Client: The target is a helix-turn-helix domain protein from Bacillales: MTKLEFLRRSRGLSQVELAERLGVHPTIIVHIERGYRKPYPKIREALADFFGISEARLFHEDGWPQKVDFENVV

The starting design is this minibinder: GFSQSDIMFAKSDILQVVGAESEADARRQARIFADELRKLMSPGRIKALKEKLEELGIFEEAVKEAEGPNAEEYLKIVLEMFEELIAQ

Modelled complex:
């Protein structure tokens, strides 16, 4: 799973609720969380600001969403 | 007609194109948007969507909100995409 999905779930938010907070359609959140789509720079900023963390924690340098490393959380 | 969800879906994809960090990225985003529209709508309905977006000022809103340095140039990519889909 992506770090975005992990953080969203940790806050108890649905994809629809997060999309509403950002003013975007839920499909965008779904596609980013599944790794189908690189979000444009402004939405990467908005997601980082929403969670109160740096973009580098959620996205690679090329803008693709980072995935959680489950072996390090066990 | 078109629901508010339909309009927000279109606007979100337009933002992905016009806010892109390069022309290559903008064209990739436009291809994704085109594929989605092709799956969901007939060419006639896509034409009606474009007209509704023009009426509501969505293209102008997206260019402004994207704050990308090339947003107006990349809007041309979105408009080309619509013309290709409508012509099918």
């Amino acid at each position: 799973m992506t770090k975005l999905e992990f953080l969203r779930r940790s806050r108890g938010l649905s994809q629809v609720e997060l999309a509403e907070r950002l003013g975007v359609h839920p499909t965008i959140i779904v596609h980013i969380e599944r790794g189908y789509r690189k979000p444009y720079p402004k939405i990467r900023e908005a997601l980082a600001d929403f969670f109160g963390i740096s973009e580098a924690r959620l996205f690679h340098e090329d803008g693709w969403p980072q995935k959680v490393d489950f072996e390090n959380v066990v | 007609g078109f629901s508010q969800s339909d309009i927000m879906f279109a606007k979100s994809d337009i933002l992905q194109v016009v806010g892109a960090e390069s022309e290559a990225d903008a064209r990739r985003q436009a291809r994704i948007f085109a594929d989605e529209l092709r799956k969901l709508m007939s060419p006639g309905r896509i034409k009606a969507l474009k007209e509704k977006l023009e009426e509501l000022g969505i293209f102008e809103e997206a260019v402004k909100e994207a704050e990308g340095p090339n947003a107006e140039e990349y809007l041309k990519i979105v408009l080309e995409m619509f013309e290709e889909l409508i012509a099918q």

Consultant: All the structures and binding effects here are computed, not measured.

Client: What does L15E/E21N do to the binder?

Consultant: The starting design has no reliable placement, so Leu15 and Glu21 have no known partners. The pair is predicted to be harmful. This candidate also lacks a dependable pose, leaving no contacts to explain why.

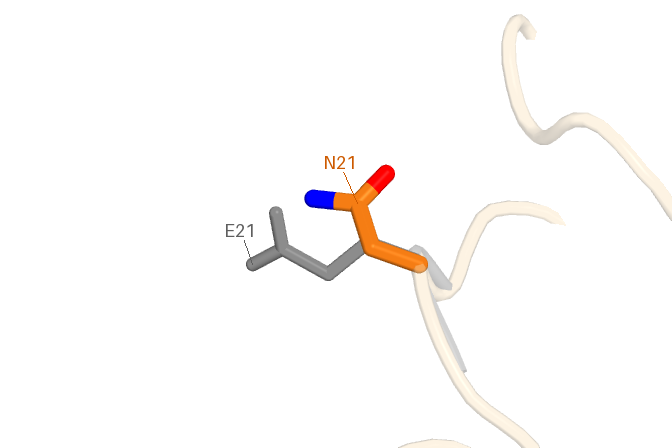
E21N on superposed binders, with no target residue near enough to draw; close-ups show old side chains gray, new ones orange and target residues blue. In every panel, a dashed line is a polar contact in that particular model; the text goes by what most predictions agree on, which may be fewer bonds.

Client: And S5D/Q29E?

Consultant: Ser5 and Gln29 likewise have no assignable contacts. The modelled interface improves greatly, making this the working design. Asp5 hydrogen-bonds to target His25, and Glu29 forms a salt bridge with target Arg37. These may anchor the binder's first two helices, though neither mutation can take sole credit.

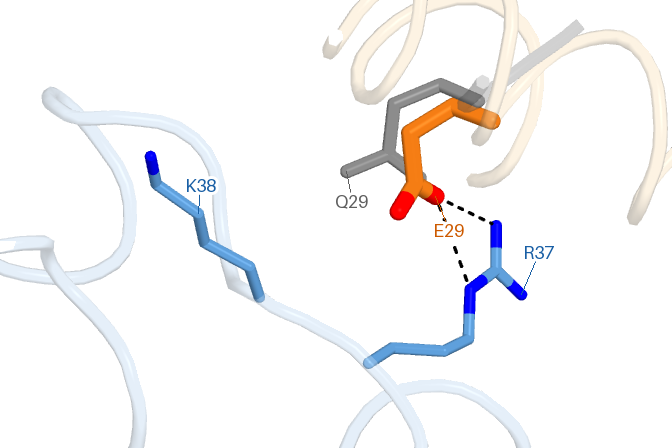
Q29E with target Arg37 and Lys38.

Client: What about E21K/A66V?

Consultant: The binder's loop residue Glu21 forms salt bridges with target Lys38 and Arg44 and rests against Pro41; Ala66, in its fourth helix, grazes target Tyr40 and Lys42. A large predicted loss follows, and the pose becomes uncertain. Lysine probably repels the positive residues glutamate attracted, although Val66 may contribute.

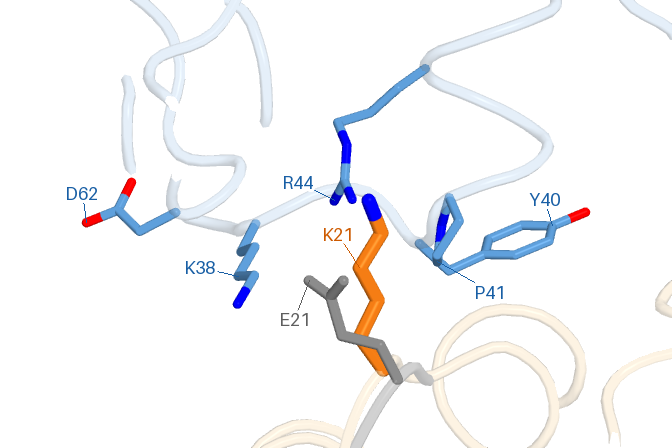
E21K overlaid on the earlier pose, with target Lys38, Pro41 and Arg44.

Client: How does L15I fare?

Consultant: Leu15, in the binder's first helix, lies against target Tyr40. The swap is predicted to be very harmful. Ile15 still meets Tyr40, but binder Gln16 loses its hydrogen bond to the target's Lys38 backbone and its contact with Pro39. Branching close to the backbone may displace this neighbour.

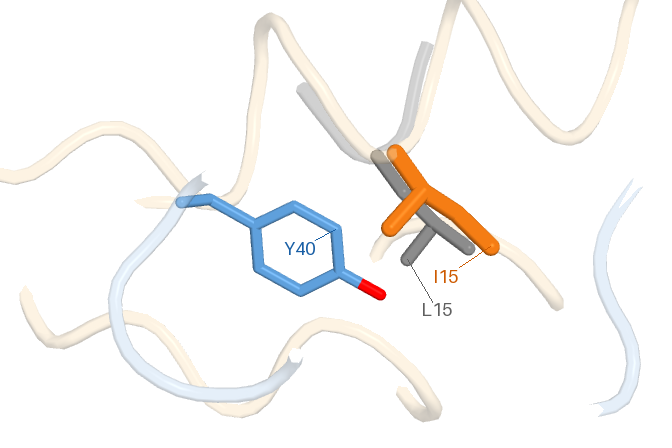
L15I with target Tyr40.

Client: What happens with L15K/I32V?

Consultant: Leu15 touches target Tyr40, while Ile32, in the second helix, leans on target Arg37. The modelled interface deteriorates. Both replacements keep those partners, but binder Gln16 slips off target Pro39. Either mutation could be responsible.

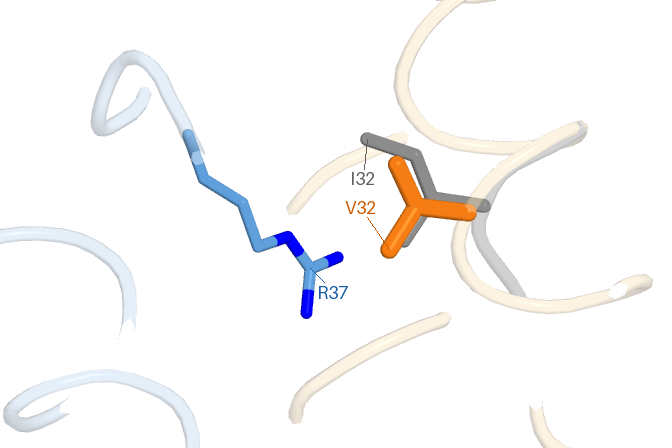
I32V with target Arg37.

Client: And M8R?

Consultant: Met8, in the first helix, nestles against target Val24 and His25. This is a predicted loss. Arg8 only brushes His25, and the helix's contacts shift: Phe9 gains target Thr27, Ser12 leaves Ile28, and Gln16 trades packing on Tyr40 for Ile28. A charged tip probably suits this patch less than greasy methionine.

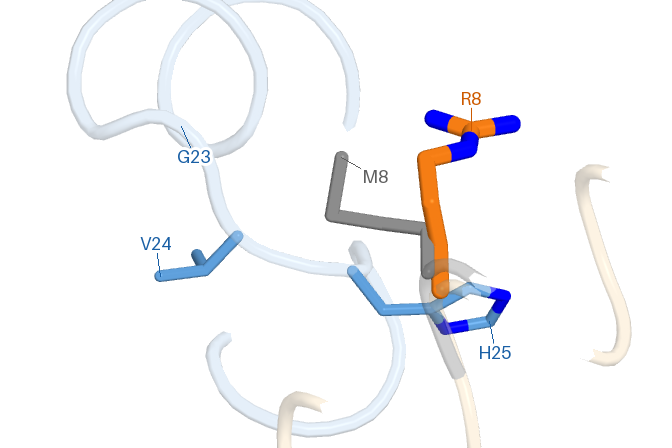
M8R with target Val24 and His25.

Client: What does E29D do?

Consultant: Glu29 supplies a salt bridge to target Arg37. Shortening it is predicted to be harmless, with no clear benefit, so glutamate stays. Asp29 keeps the bridge, and binder Gln16 gains contact with Arg37. Charge seems to matter more than reach here.

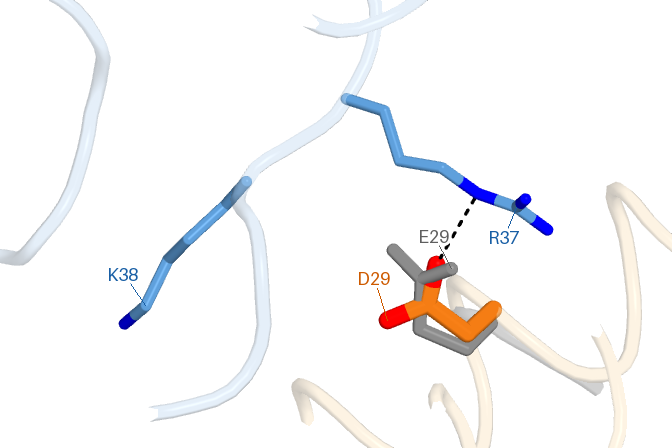
E29D with target Arg37 and Lys38.

Client: How about L15G?

Consultant: This removes the leucine side chain lying on target Tyr40. It is predicted to be helpful and joins the working design. Gly15 hardly meets the ring, but binder Ala66 now packs against it. Clearing space may let Tyr40 settle closer, outweighing glycine's usual cost to helix stability.

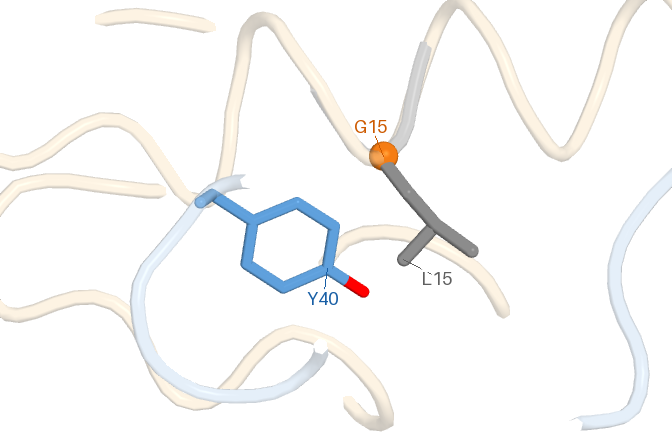
L15G with target Tyr40.

Client: And S12G?

Consultant: Ser12, in the first helix, hydrogen-bonds to the backbone of target His25 and touches Ile28. The modelled interface deteriorates sharply. Gly12 holds no lasting contact, suggesting that serine's small polar side chain helps fasten the helix.

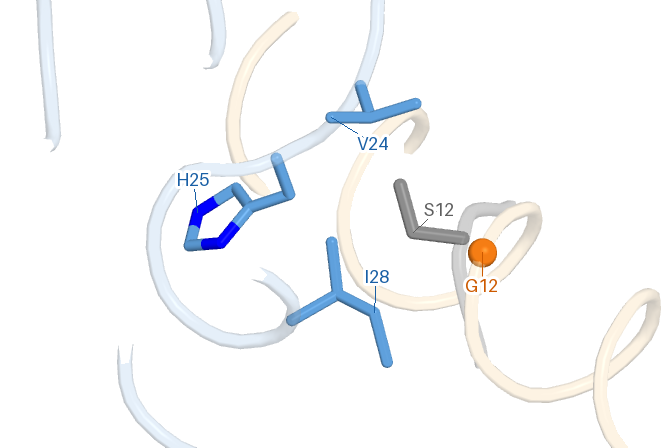
S12G with target Val24, His25 and Ile28.

Client: What comes of G15P/Q16E?

Consultant: Gly15 skims target Tyr40; Gln16 packs on it and hydrogen-bonds to the backbones of Lys38 and Tyr40. Together the mutations are predicted to be harmful. Both new residues touch Tyr40, and Glu16 reaches Ile28, but the Lys38 bond and binder Ala66's packing disappear, despite added contacts elsewhere. Glutamate cannot donate a hydrogen bond as glutamine does, and proline may distort the helix; either could matter.

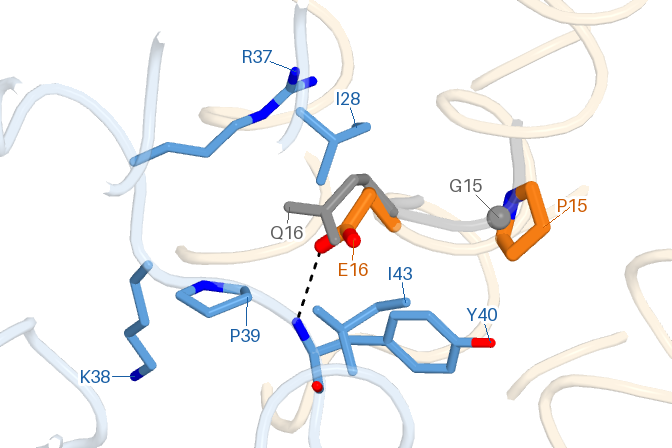
G15P/Q16E with target Ile28, Lys38 and Tyr40.

Client: What about D13N?

Consultant: Asp13, in the first helix, forms a salt bridge with target Arg37. The result is a predicted gain, and the working design takes it up. Asn13 hydrogen-bonds to the same arginine. With binder Glu29 already supplying a negative charge, a neutral partner may be less costly to shield from water.

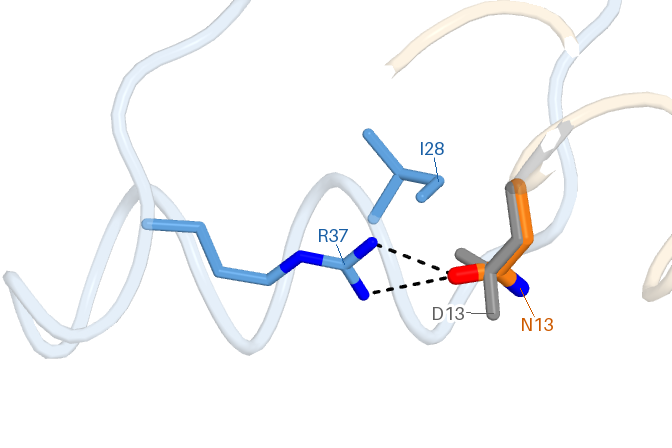
D13N with target Ile28 and Arg37.

Client: How does E21Y turn out?

Consultant: Glu21 bridges target Lys38 and Arg44 beside Pro41. Tyrosine is predicted to be very harmful, leaving no trustworthy pose. As with the lysine candidate, the negative charge is gone, which suggests this basic patch needs an acidic partner.

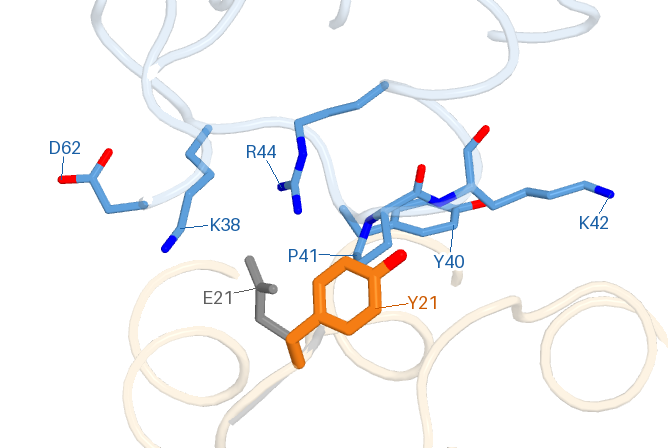
E21Y overlaid on the earlier pose, with target Lys38, Pro41 and Arg44.

Client: And A20M?

Consultant: Ala20, in the same binder loop, makes glancing contact with target Tyr40. The prediction is essentially unchanged, so alanine stays. Met20 packs against target Lys38 and Tyr40, but binder Glu21 loses its bridge to Lys38. The effects may cancel.

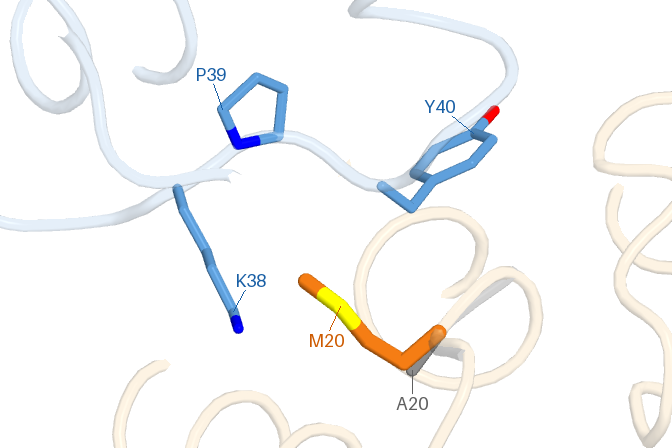
A20M with target Lys38, Pro39 and Tyr40.

Client: What does S12M do?

Consultant: It replaces the serine that bonds to the target's His25 backbone and touches Ile28. The predicted loss is large. Met12 contacts Thr27 and Ile28 without that bond, and binder Met8 leaves target Val24. Extra bulk apparently cannot replace the polar anchor and may push the helix away.

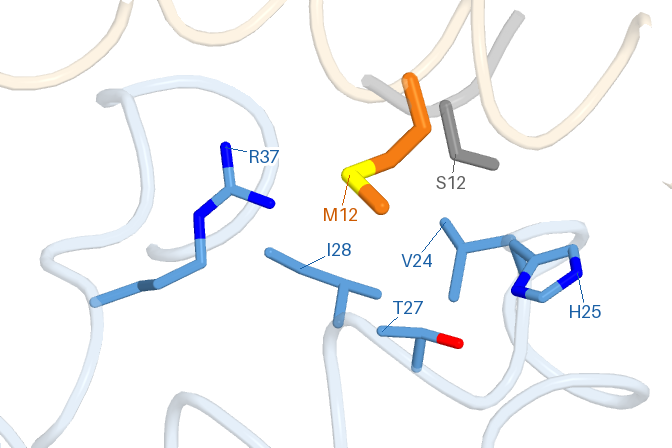
S12M with target His25, Thr27 and Ile28.

Client: How about N13F?

Consultant: Asn13 hydrogen-bonds to target Arg37. With phenylalanine, the modelled interface deteriorates badly. The ring touches Thr27, Ile28 and Arg37 but offers no hydrogen bond. Both aspartate and asparagine give Arg37 a compact polar partner, which seems more valuable than broad contact.

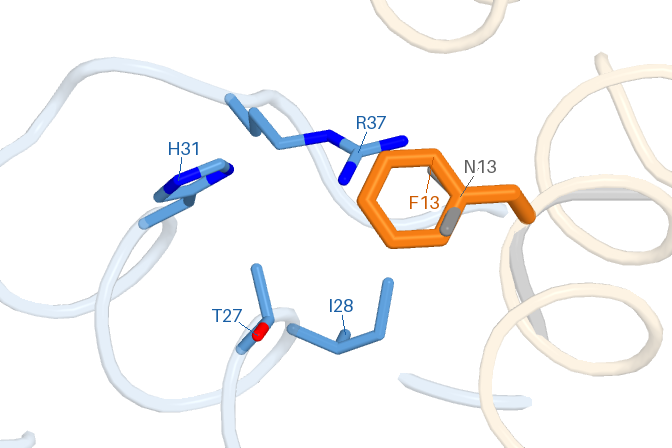
N13F with target Thr27, Ile28 and Arg37.

Client: And Q16F?

Consultant: Gln16 rests on target Tyr40 and bonds to the Lys38 and Tyr40 backbones. The mutation is predicted to be harmful. Phe16 spreads across target Ile28, Ile32, Pro39 and Tyr40, but both bonds vanish, along with binder Ala66's packing. Covering backbone polar groups without pairing them is probably costly.

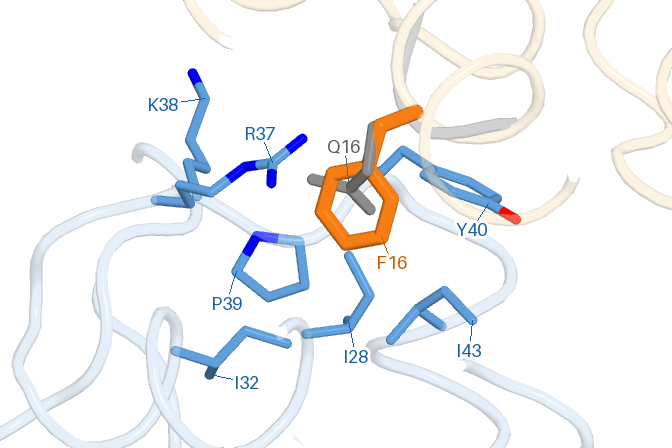
Q16F with target Ile28, Ile32, Pro39 and Tyr40.

Client: What happens with E29M?

Consultant: Glu29 pairs with target Arg37. Methionine brings a large predicted loss, and the binder can no longer be placed reliably. Since aspartate is tolerated, the missing negative charge is the likely cause.

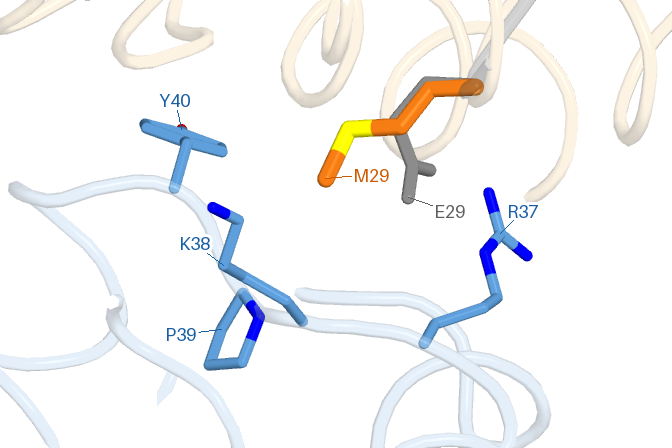
E29M overlaid on the earlier pose, with target Arg37 and Lys38.

Client: What about S12D?

Consultant: Ser12 holds the target's His25 backbone and touches Ile28. The modelled interface deteriorates, though less than with glycine or methionine. Asp12 keeps both contacts and adds Val24. Elsewhere, binder Gln16 gains target Pro39 and binder Glu65 makes a backbone hydrogen bond to Lys42, while Glu21 loses its Lys38 bridge. The retained bond may limit the damage, but a charge beside greasy Val24 and Ile28 probably fits poorly.

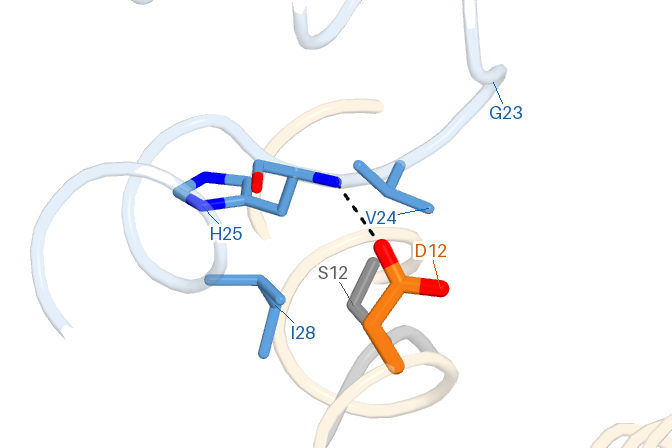
S12D with target Val24, His25 and Ile28.

Client: Which design comes out best overall?

Consultant: The one carrying S5D/D13N/L15G/Q29E, with a confidently modelled interface and a large predicted gain over the start: GFSQDDIMFAKSNIGQVVGAESEADARREARIFADELRKLMSPGRIKALKEKLEELGIFEEAVKEAEGPNAEEYLKIVLEMFEELIAQ

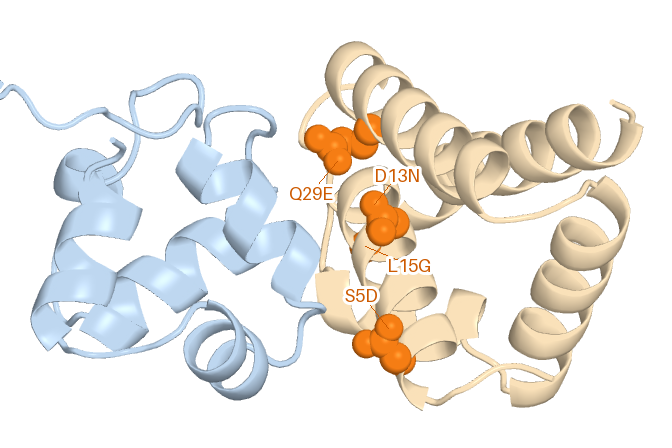
The final complex, with the target pale blue, the binder pale orange and side chains that differ from the start as orange spheres.

Client: So what does this target want from a binder?

Consultant: The predictions favor acidic residues facing its positive patches: Glu21 for target Lys38 and Arg44, and glutamate or aspartate at binder position 29 for Arg37. Binder Asp25 and Glu67 also pair with target Lys38 and Lys42, though neither is tested by mutation.

Along the binder's first helix, they favor small, neutral Ser12 at the target's His25 backbone, Asn13 at Arg37, and Gln16 at the Lys38 and Tyr40 backbones. Hydrophobic Met8 covers target Val24 and His25, with binder Asp5 and Phe9 also meeting that histidine. Glycine at position 15 appears to leave room for target Tyr40 against binder Ala66.

The predictions argue against removing the negative charge at binder positions 21 or 29, adding charge at 8 or 12, crowding 15, or replacing the hydrogen-bonding residues at 12, 13 and 16 with bulky hydrophobic ones, even when those touch more of the target.